Mutations in a minibinder against a bacterial polyketide cyclase

Target, a bacterial polyketide cyclase: MTPEQIVREFFEEVRSGNNPDYSNQLMAEQVLAHQIVSEVEQTVLRTPKDYAEHVREMIEAYGNFSLEIQEFLVQGNKVYVRWKQVGKHVGEIDGFPPTGLPVIEIASAVYKIENEKIAEYWIQIDRSGIQKQLESNKNIK

Starting minibinder: GIKFKPIDDEVHGGFKPLIIKPIDLLSVEEVEDGEHYTLKLRVYFIKRGEEREQLVTLRISIELFNSMMSSDSPEEEFARLTKYALQ

Folding the sequences together gives this model.
């Protein structure tokens, strides 16, 4: 599978919430997961099982969210994706109790493919935008 | 070290990790750019009612690291800077 095919299938099956355990087919046994934040880059090692658990936690917080790929670029063994996720606030998010209202996430990541698997990624999330919605939604009544 | 008070984290799935004992700073290494450190930490936390530990690597500016170490509560700064890695 090409880097493009691997990452498209990852979004379709795993990141979408449709089949989280399909991570076992598309991710290396230890993945370097980088969170890119202004003050710090935070890195952990994740297994495919860790990632599947993470996706299930997203479903518990956001429900059966929709996910739309807005940009998809391939260069060699790296794939850039930018997406819009729309979920419903059904579980606690960042200390905010559920409101049942929509929450929009805009995010991007670069996925590095090695040996036909995702081996490393750098993700950026508009966390301030999510927090602003959570605060605004709290005041709707 | 500073002890974090465990707080039982709510009914709806426990998304928010709760750090339960002092963060271990295992190493500090200067990045070749001369502007950043790579820190290796071990963080102990509760997630979904289970005690866990996570090795976290931070890449942080030397300026910010020095500011944190001079602060009133370096441990709270490390907790803040590892937050998203525990999700």

All structures and outcomes here are computed, so each verdict rests on a prediction and not on a measurement.

(1) The binder mutations Glu10→Asn and Thr82→Trp sharply decreased predicted affinity and were discarded. Loop residue 10 lost a marginal contact with target Glu92, while residue 82, in helix 2, still only grazed target Gln42. Nearby, binder Tyr84 lost its backbone hydrogen bond to Gln42. The bulky indole may have disturbed the seating of the helix, but the two effects could not be separated.

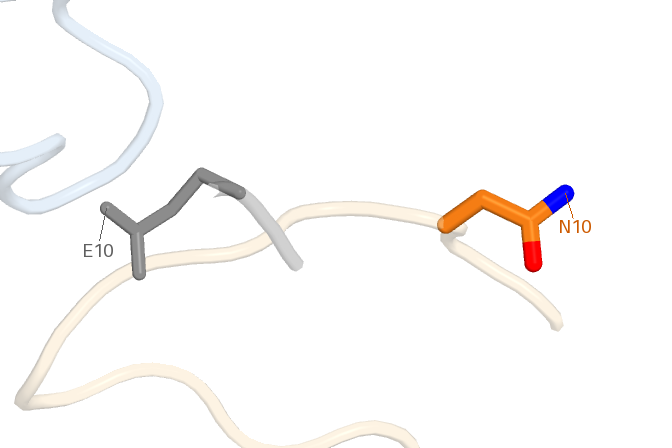
Glu10→Asn, with the old binder laid onto the new pose and no target residue near enough to draw; close-ups show old side chains in gray, new ones in orange and target residues in blue. Throughout, dashed lines are the polar contacts of just the one model drawn; the description keeps to bonds found in a majority of the models.

(2) With Arg52→Pro and Ile60→Leu, both in strand 4, the variant ranked lower than the starting design. Leu60 settled against target Val40, but the salt bridge from position 52 to target Glu53 disappeared, and the binder shifted, rearranging its other ion pairs. Proline lacks both a positive charge and a backbone NH, so it plausibly suited neither the acidic partner nor the strand.

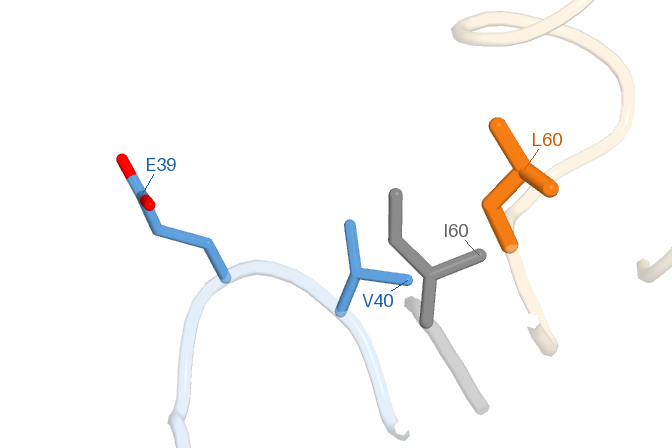
Ile60→Leu beside target Glu39 and Val40.

(3) Lys16→Val, alone in a binder loop, was predicted to diminish binding. The lysine had only brushed target Gly95, and the valine found no steady partner. The binder adopted a different pose, which so small a contact change did not explain.

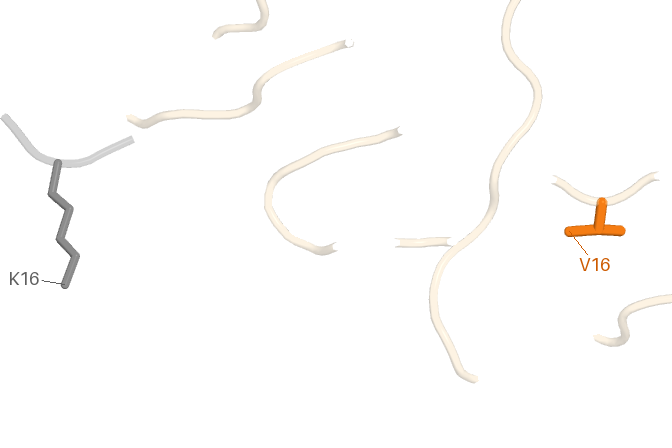
Lys16→Val, with the old binder laid onto the new pose and no target residue in range.

(4) Glu10→Arg left predicted affinity about the same and was not kept. The faint contact with target Glu92 vanished, and no salt bridge replaced it. Tolerance of a charge reversal suggested that this loop position contributed little.

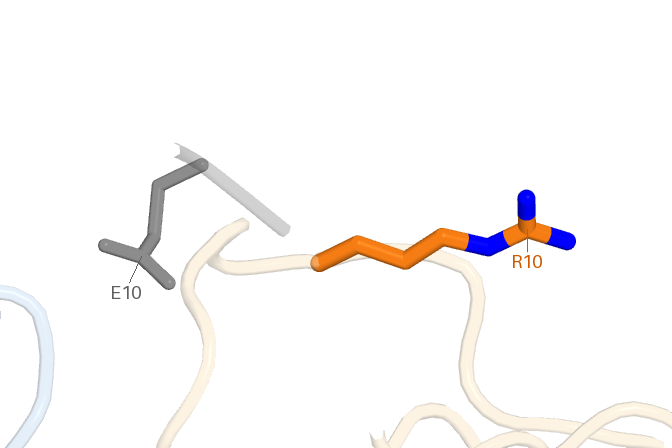
Glu10→Arg, with the old binder overlaid on the new pose and no target residue nearby.

(5) A variant combining His12→Phe, Leu55→Asp, Ser70→Asn and Arg80→Glu ranked far below the starting design, which remained the best so far. None of the new residues held a steady target contact. Position 80, in helix 2, lost its salt bridge to target Glu39, and binder Thr57 switched its backbone pairing from target Thr43 to Leu45. Adding carboxylates against an acidic surface may have encouraged this slip, although no mutation could be singled out.

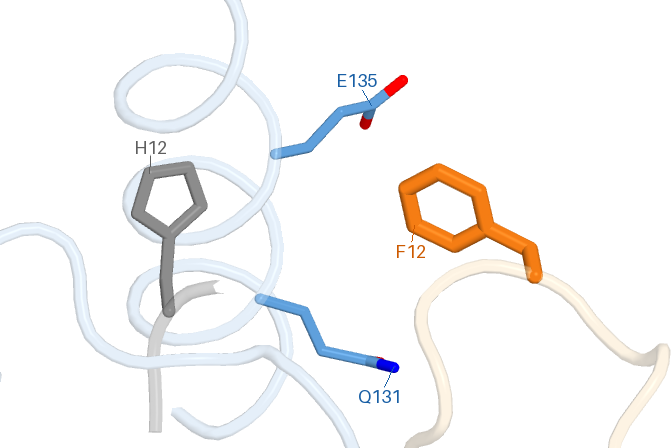
His12→Phe near target Gln131 and Glu135, with the old binder laid onto the new pose.

(6) Together, Phe15→Pro, Lys16→Val, Arg59→Lys and Ser61→Arg were predicted to boost binding, and all four were carried forward. Pro15 kept the phenylalanine's contacts with target Glu57 and Ala61 but not Met58, and Val16 now met Glu57. In the same loop, His12 came to rest on target Asp94 and Gly95, and the Gly14 backbone hydrogen-bonded to Asp94. In strand 4, Lys59 preserved the backbone pairing with target Glu41, while Arg61 had no steady partner. Proline's rigidity may have helped shape the loop; Val16, unfavorable alone, was at least acceptable in this company.

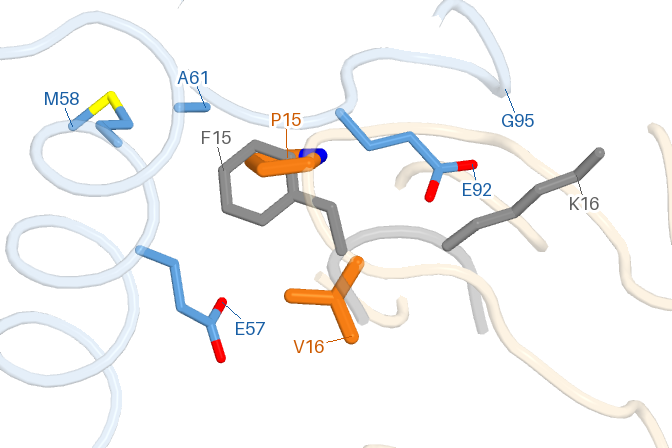
Phe15→Pro and Lys16→Val with target Glu57, Met58, Ala61, Glu92 and Gly95.

(7) Lys47→Leu and Val56→Ala were expected to hurt considerably relative to the new best design, and were dropped. In strand 3, Leu47 still touched target Glu57 but could not reproduce the lysine's salt bridge. In strand 4, alanine scarcely reached target Val44, against which valine had packed. Losing either the ion pair or the hydrophobic contact could have contributed.

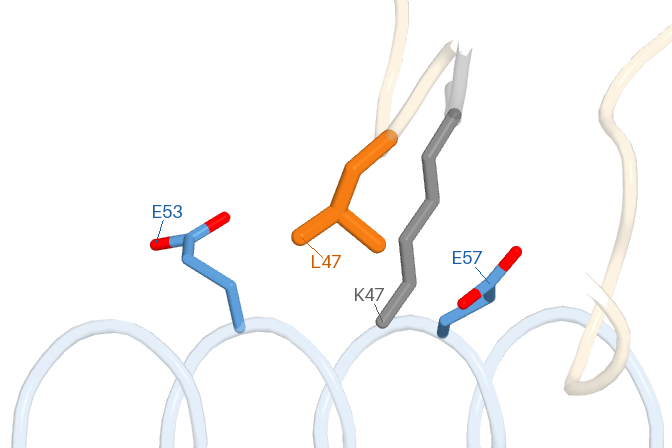
Lys47→Leu near target Glu53 and Glu57, with the old binder overlaid on the new pose.

(8) After His12→Asn and Ala85→Leu, predicted affinity decreased steeply, and the pair was rejected. Asn12 lost the histidine's packing against target Asp94 and Gly95 and its hydrogen bond to the Gly95 backbone; binder residues 14 to 16 also lost contacts. In helix 2, Leu85 reached target Gln35 and still touched Gln42, but gave up the backbone hydrogen bond to it.

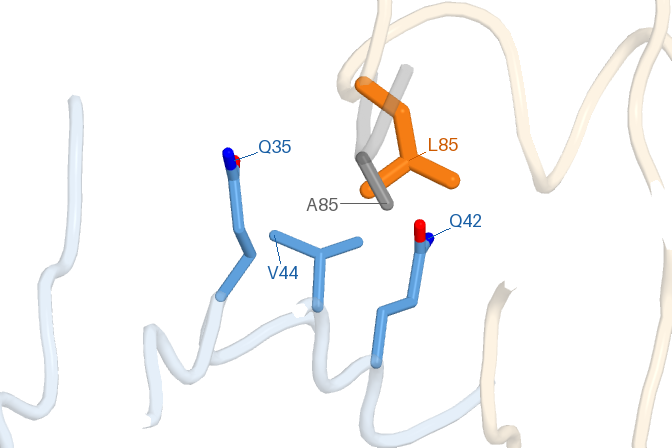
Ala85→Leu with target Gln35, Gln42 and Val44.

(9) Ala85→Leu by itself ranked level with the best design so far and was not adopted. Wider packing, against target Gln35, Gln42 and Val44, apparently offset the lost hydrogen bond. This pointed to His12→Asn as the main liability in the previous variant, perhaps because a small amide could not replace the flat imidazole against the target loop.

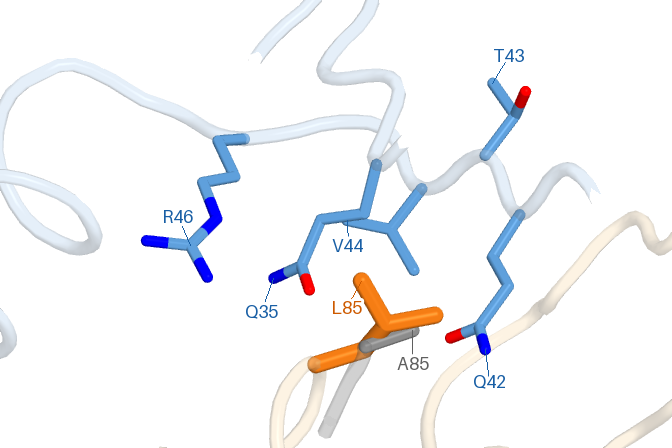
Ala85→Leu with target Gln35, Gln42, Thr43, Val44 and Arg46.

(10) Leu55→Glu with Lys59→Arg made no appreciable difference to predicted binding, and neither was retained. Residue 55 stayed at the fringe of target Thr43 and Val44. Residue 59 kept both its packing and its backbone pairing with target Glu41, consistent with an exchange between two long, basic side chains.

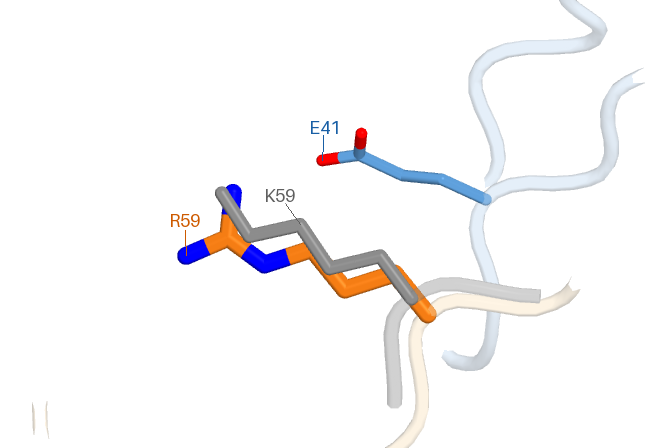
Lys59→Arg beside target Glu41.

(11) Thr82→Ile increased predicted affinity and joined the best design so far. Like threonine, isoleucine only skimmed target Gln42, so direct contact did not explain the gain. Elsewhere, binder Arg61 replaced Arg80 as the salt-bridge partner of target Glu39, and binder Tyr84 packed against target Val37. Exchanging a hydroxyl for a modest hydrophobic group may have adjusted how helix 2 sat.

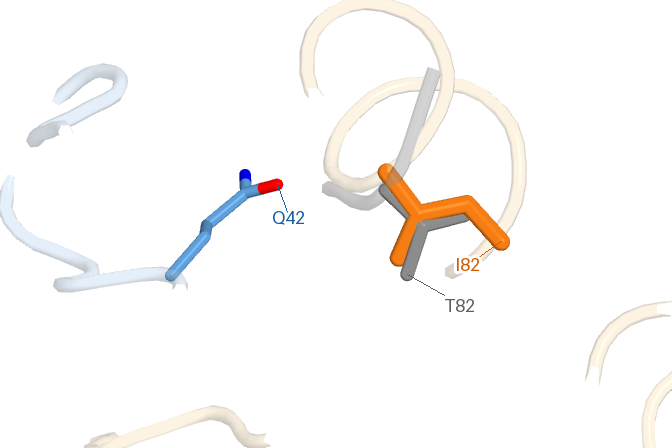
Thr82→Ile near target Gln42.

(12) The variant bearing Lys40→Ala and Gln87→Tyr ranked higher, and both mutations were kept. Binder position 40, in strand 3, had no steady target contact before or after. At the C-terminus, Tyr87 retained a backbone hydrogen bond to target His54, lost one to Arg46, and gained packing against Glu57. Meanwhile, binder His12 moved from target Asp94 to Glu92, and binder Gly14 released Asp94. The broad aromatic ring offered a plausible explanation, but was not tested alone.

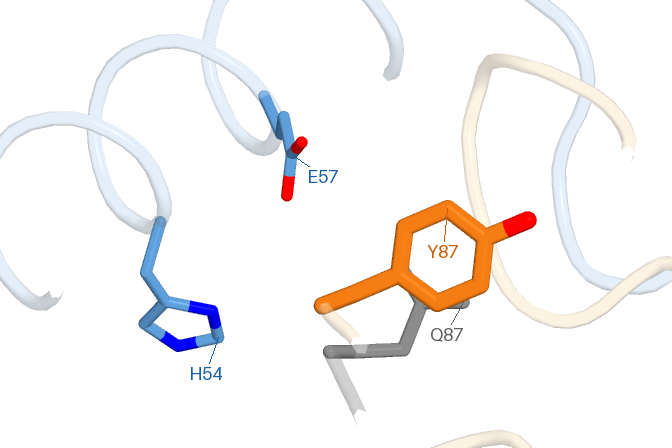
Gln87→Tyr with target His54 and Glu57.

(13) Gln54→Ile was predicted to be neutral, so glutamine stayed. Both side chains lay against target Val44 from strand 4, suggesting that glutamine already supplied enough nonpolar surface.

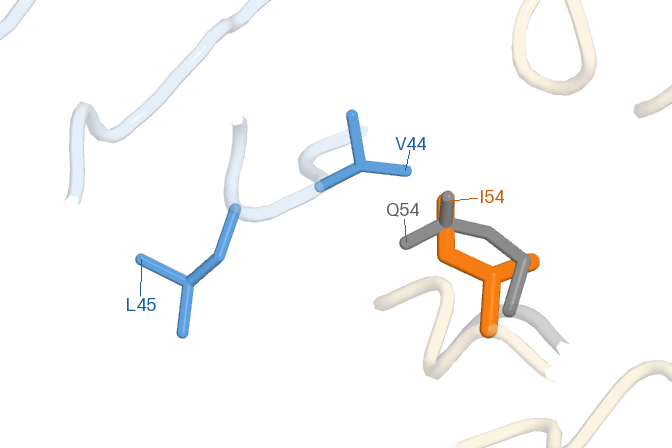
Gln54→Ile beside target Val44 and Leu45.

(14) Arg48→Lys, Thr57→Ile, Lys59→Arg and Tyr87→Gln were together predicted to diminish binding greatly, and were set aside. Loop residue 48 moved its salt bridge from target Glu60 to Glu57, and binder Lys47 lost its bridge to target Glu53. Gln87 made only glancing contacts where tyrosine had packed and hydrogen-bonded. Because binder residues 57 and 59 kept their backbone pairing, the likelier causes were the shorter reach of Lys48 and the missing ring, though neither was isolated.

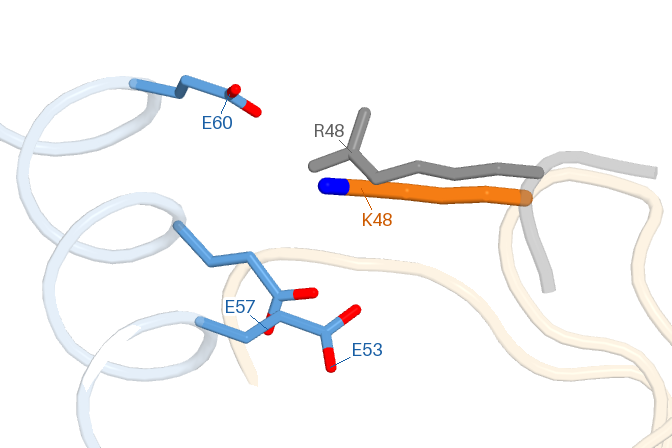
Arg48→Lys with target Glu53, Glu57 and Glu60.

(15) The loop mutations His12→Tyr and Pro15→Arg were expected to hurt and were not kept. Tyr12 rested on target Asp94 and Gly95 but lacked the histidine's hydrogen bond to Glu92. Arg15 lay across target Glu57, Met58 and Ala61, leaving Glu60 and forming no salt bridge. The lost hydrogen bond or a more flexible loop may have outweighed the new contacts.

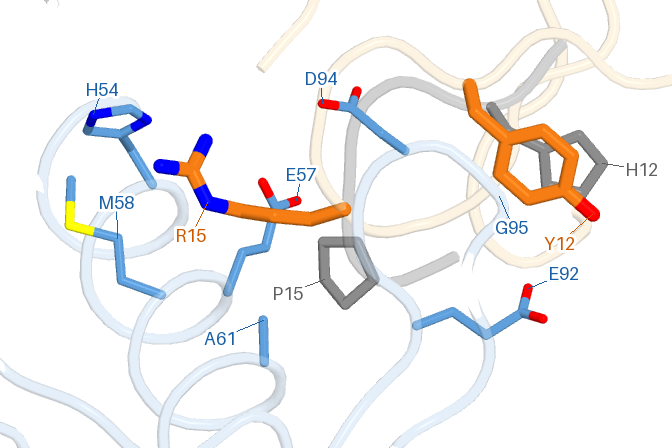
Pro15→Arg and His12→Tyr with target His54, Glu57, Met58, Ala61, Glu92, Asp94 and Gly95.

(16) Lys59→Arg alone left the ranking essentially unchanged, and lysine remained. Either residue paired with target Glu41 through its backbone, which made this mutation an unlikely cause of the decline in variant 14.

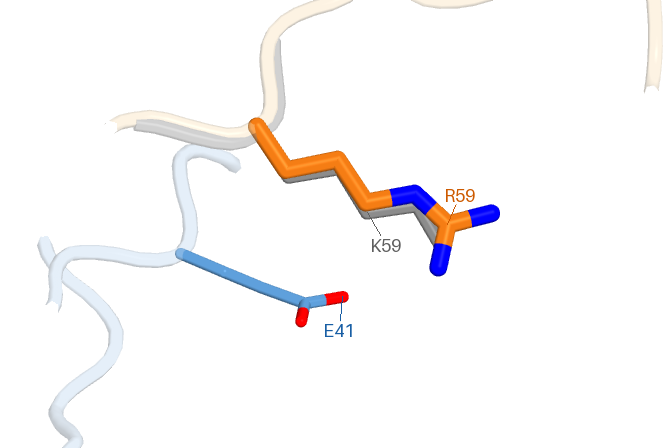
Lys59→Arg next to target Glu41.

The best design overall was variant 12, which ranked far above the start and had a confidently predicted interface. It carried Phe15→Pro, Lys16→Val, Lys40→Ala, Arg59→Lys, Ser61→Arg, Thr82→Ile and Gln87→Tyr.

Final minibinder: GIKFKPIDDEVHGGPVPLIIKPIDLLSVEEVEDGEHYTLALRVYFIKRGEEREQLVTLKIRIELFNSMMSSDSPEEEFARLIKYALY

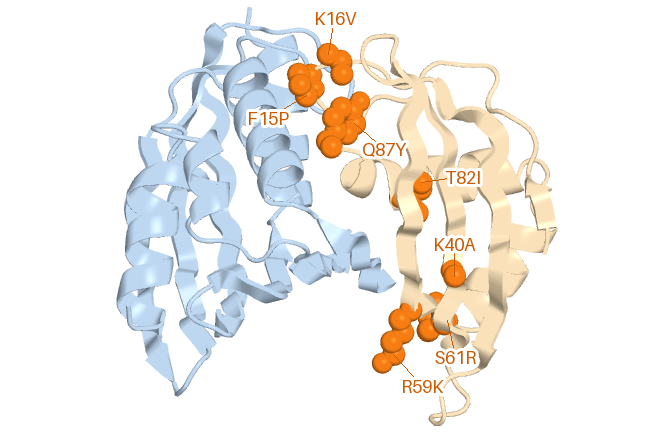
The final complex, with the target in pale blue, the binder in pale orange and side chains that differ from the start as orange spheres.

The predictions favored a binder that paired a strand with the target's Glu41 and Thr43, using the backbones of binder residues 59 and 57; lysine and arginine served equally at 59. Around this pairing, hydrophobic binder residues Val56, Leu58, Ile60, Leu81 and Tyr84 covered target Val37, Val40 and Val44. Basic side chains met the acidic surroundings: binder Lys47, Arg48 and Arg52 faced the target helix bearing Glu53, Glu57 and Glu60, while binder Arg61 and Lys83 engaged target Glu39 and Asp94.

Also favored in the binder were histidine at 12, against the target's Glu92–Gly95 loop, isoleucine at 82 and, within combined changes, proline at 15 and tyrosine at 87. The changes to avoid, inferred mostly from variants with several mutations, were removing positive charge opposite the target's glutamates, putting proline in the pairing strand, shrinking binder Val56, placing tryptophan at 82 and replacing binder His12.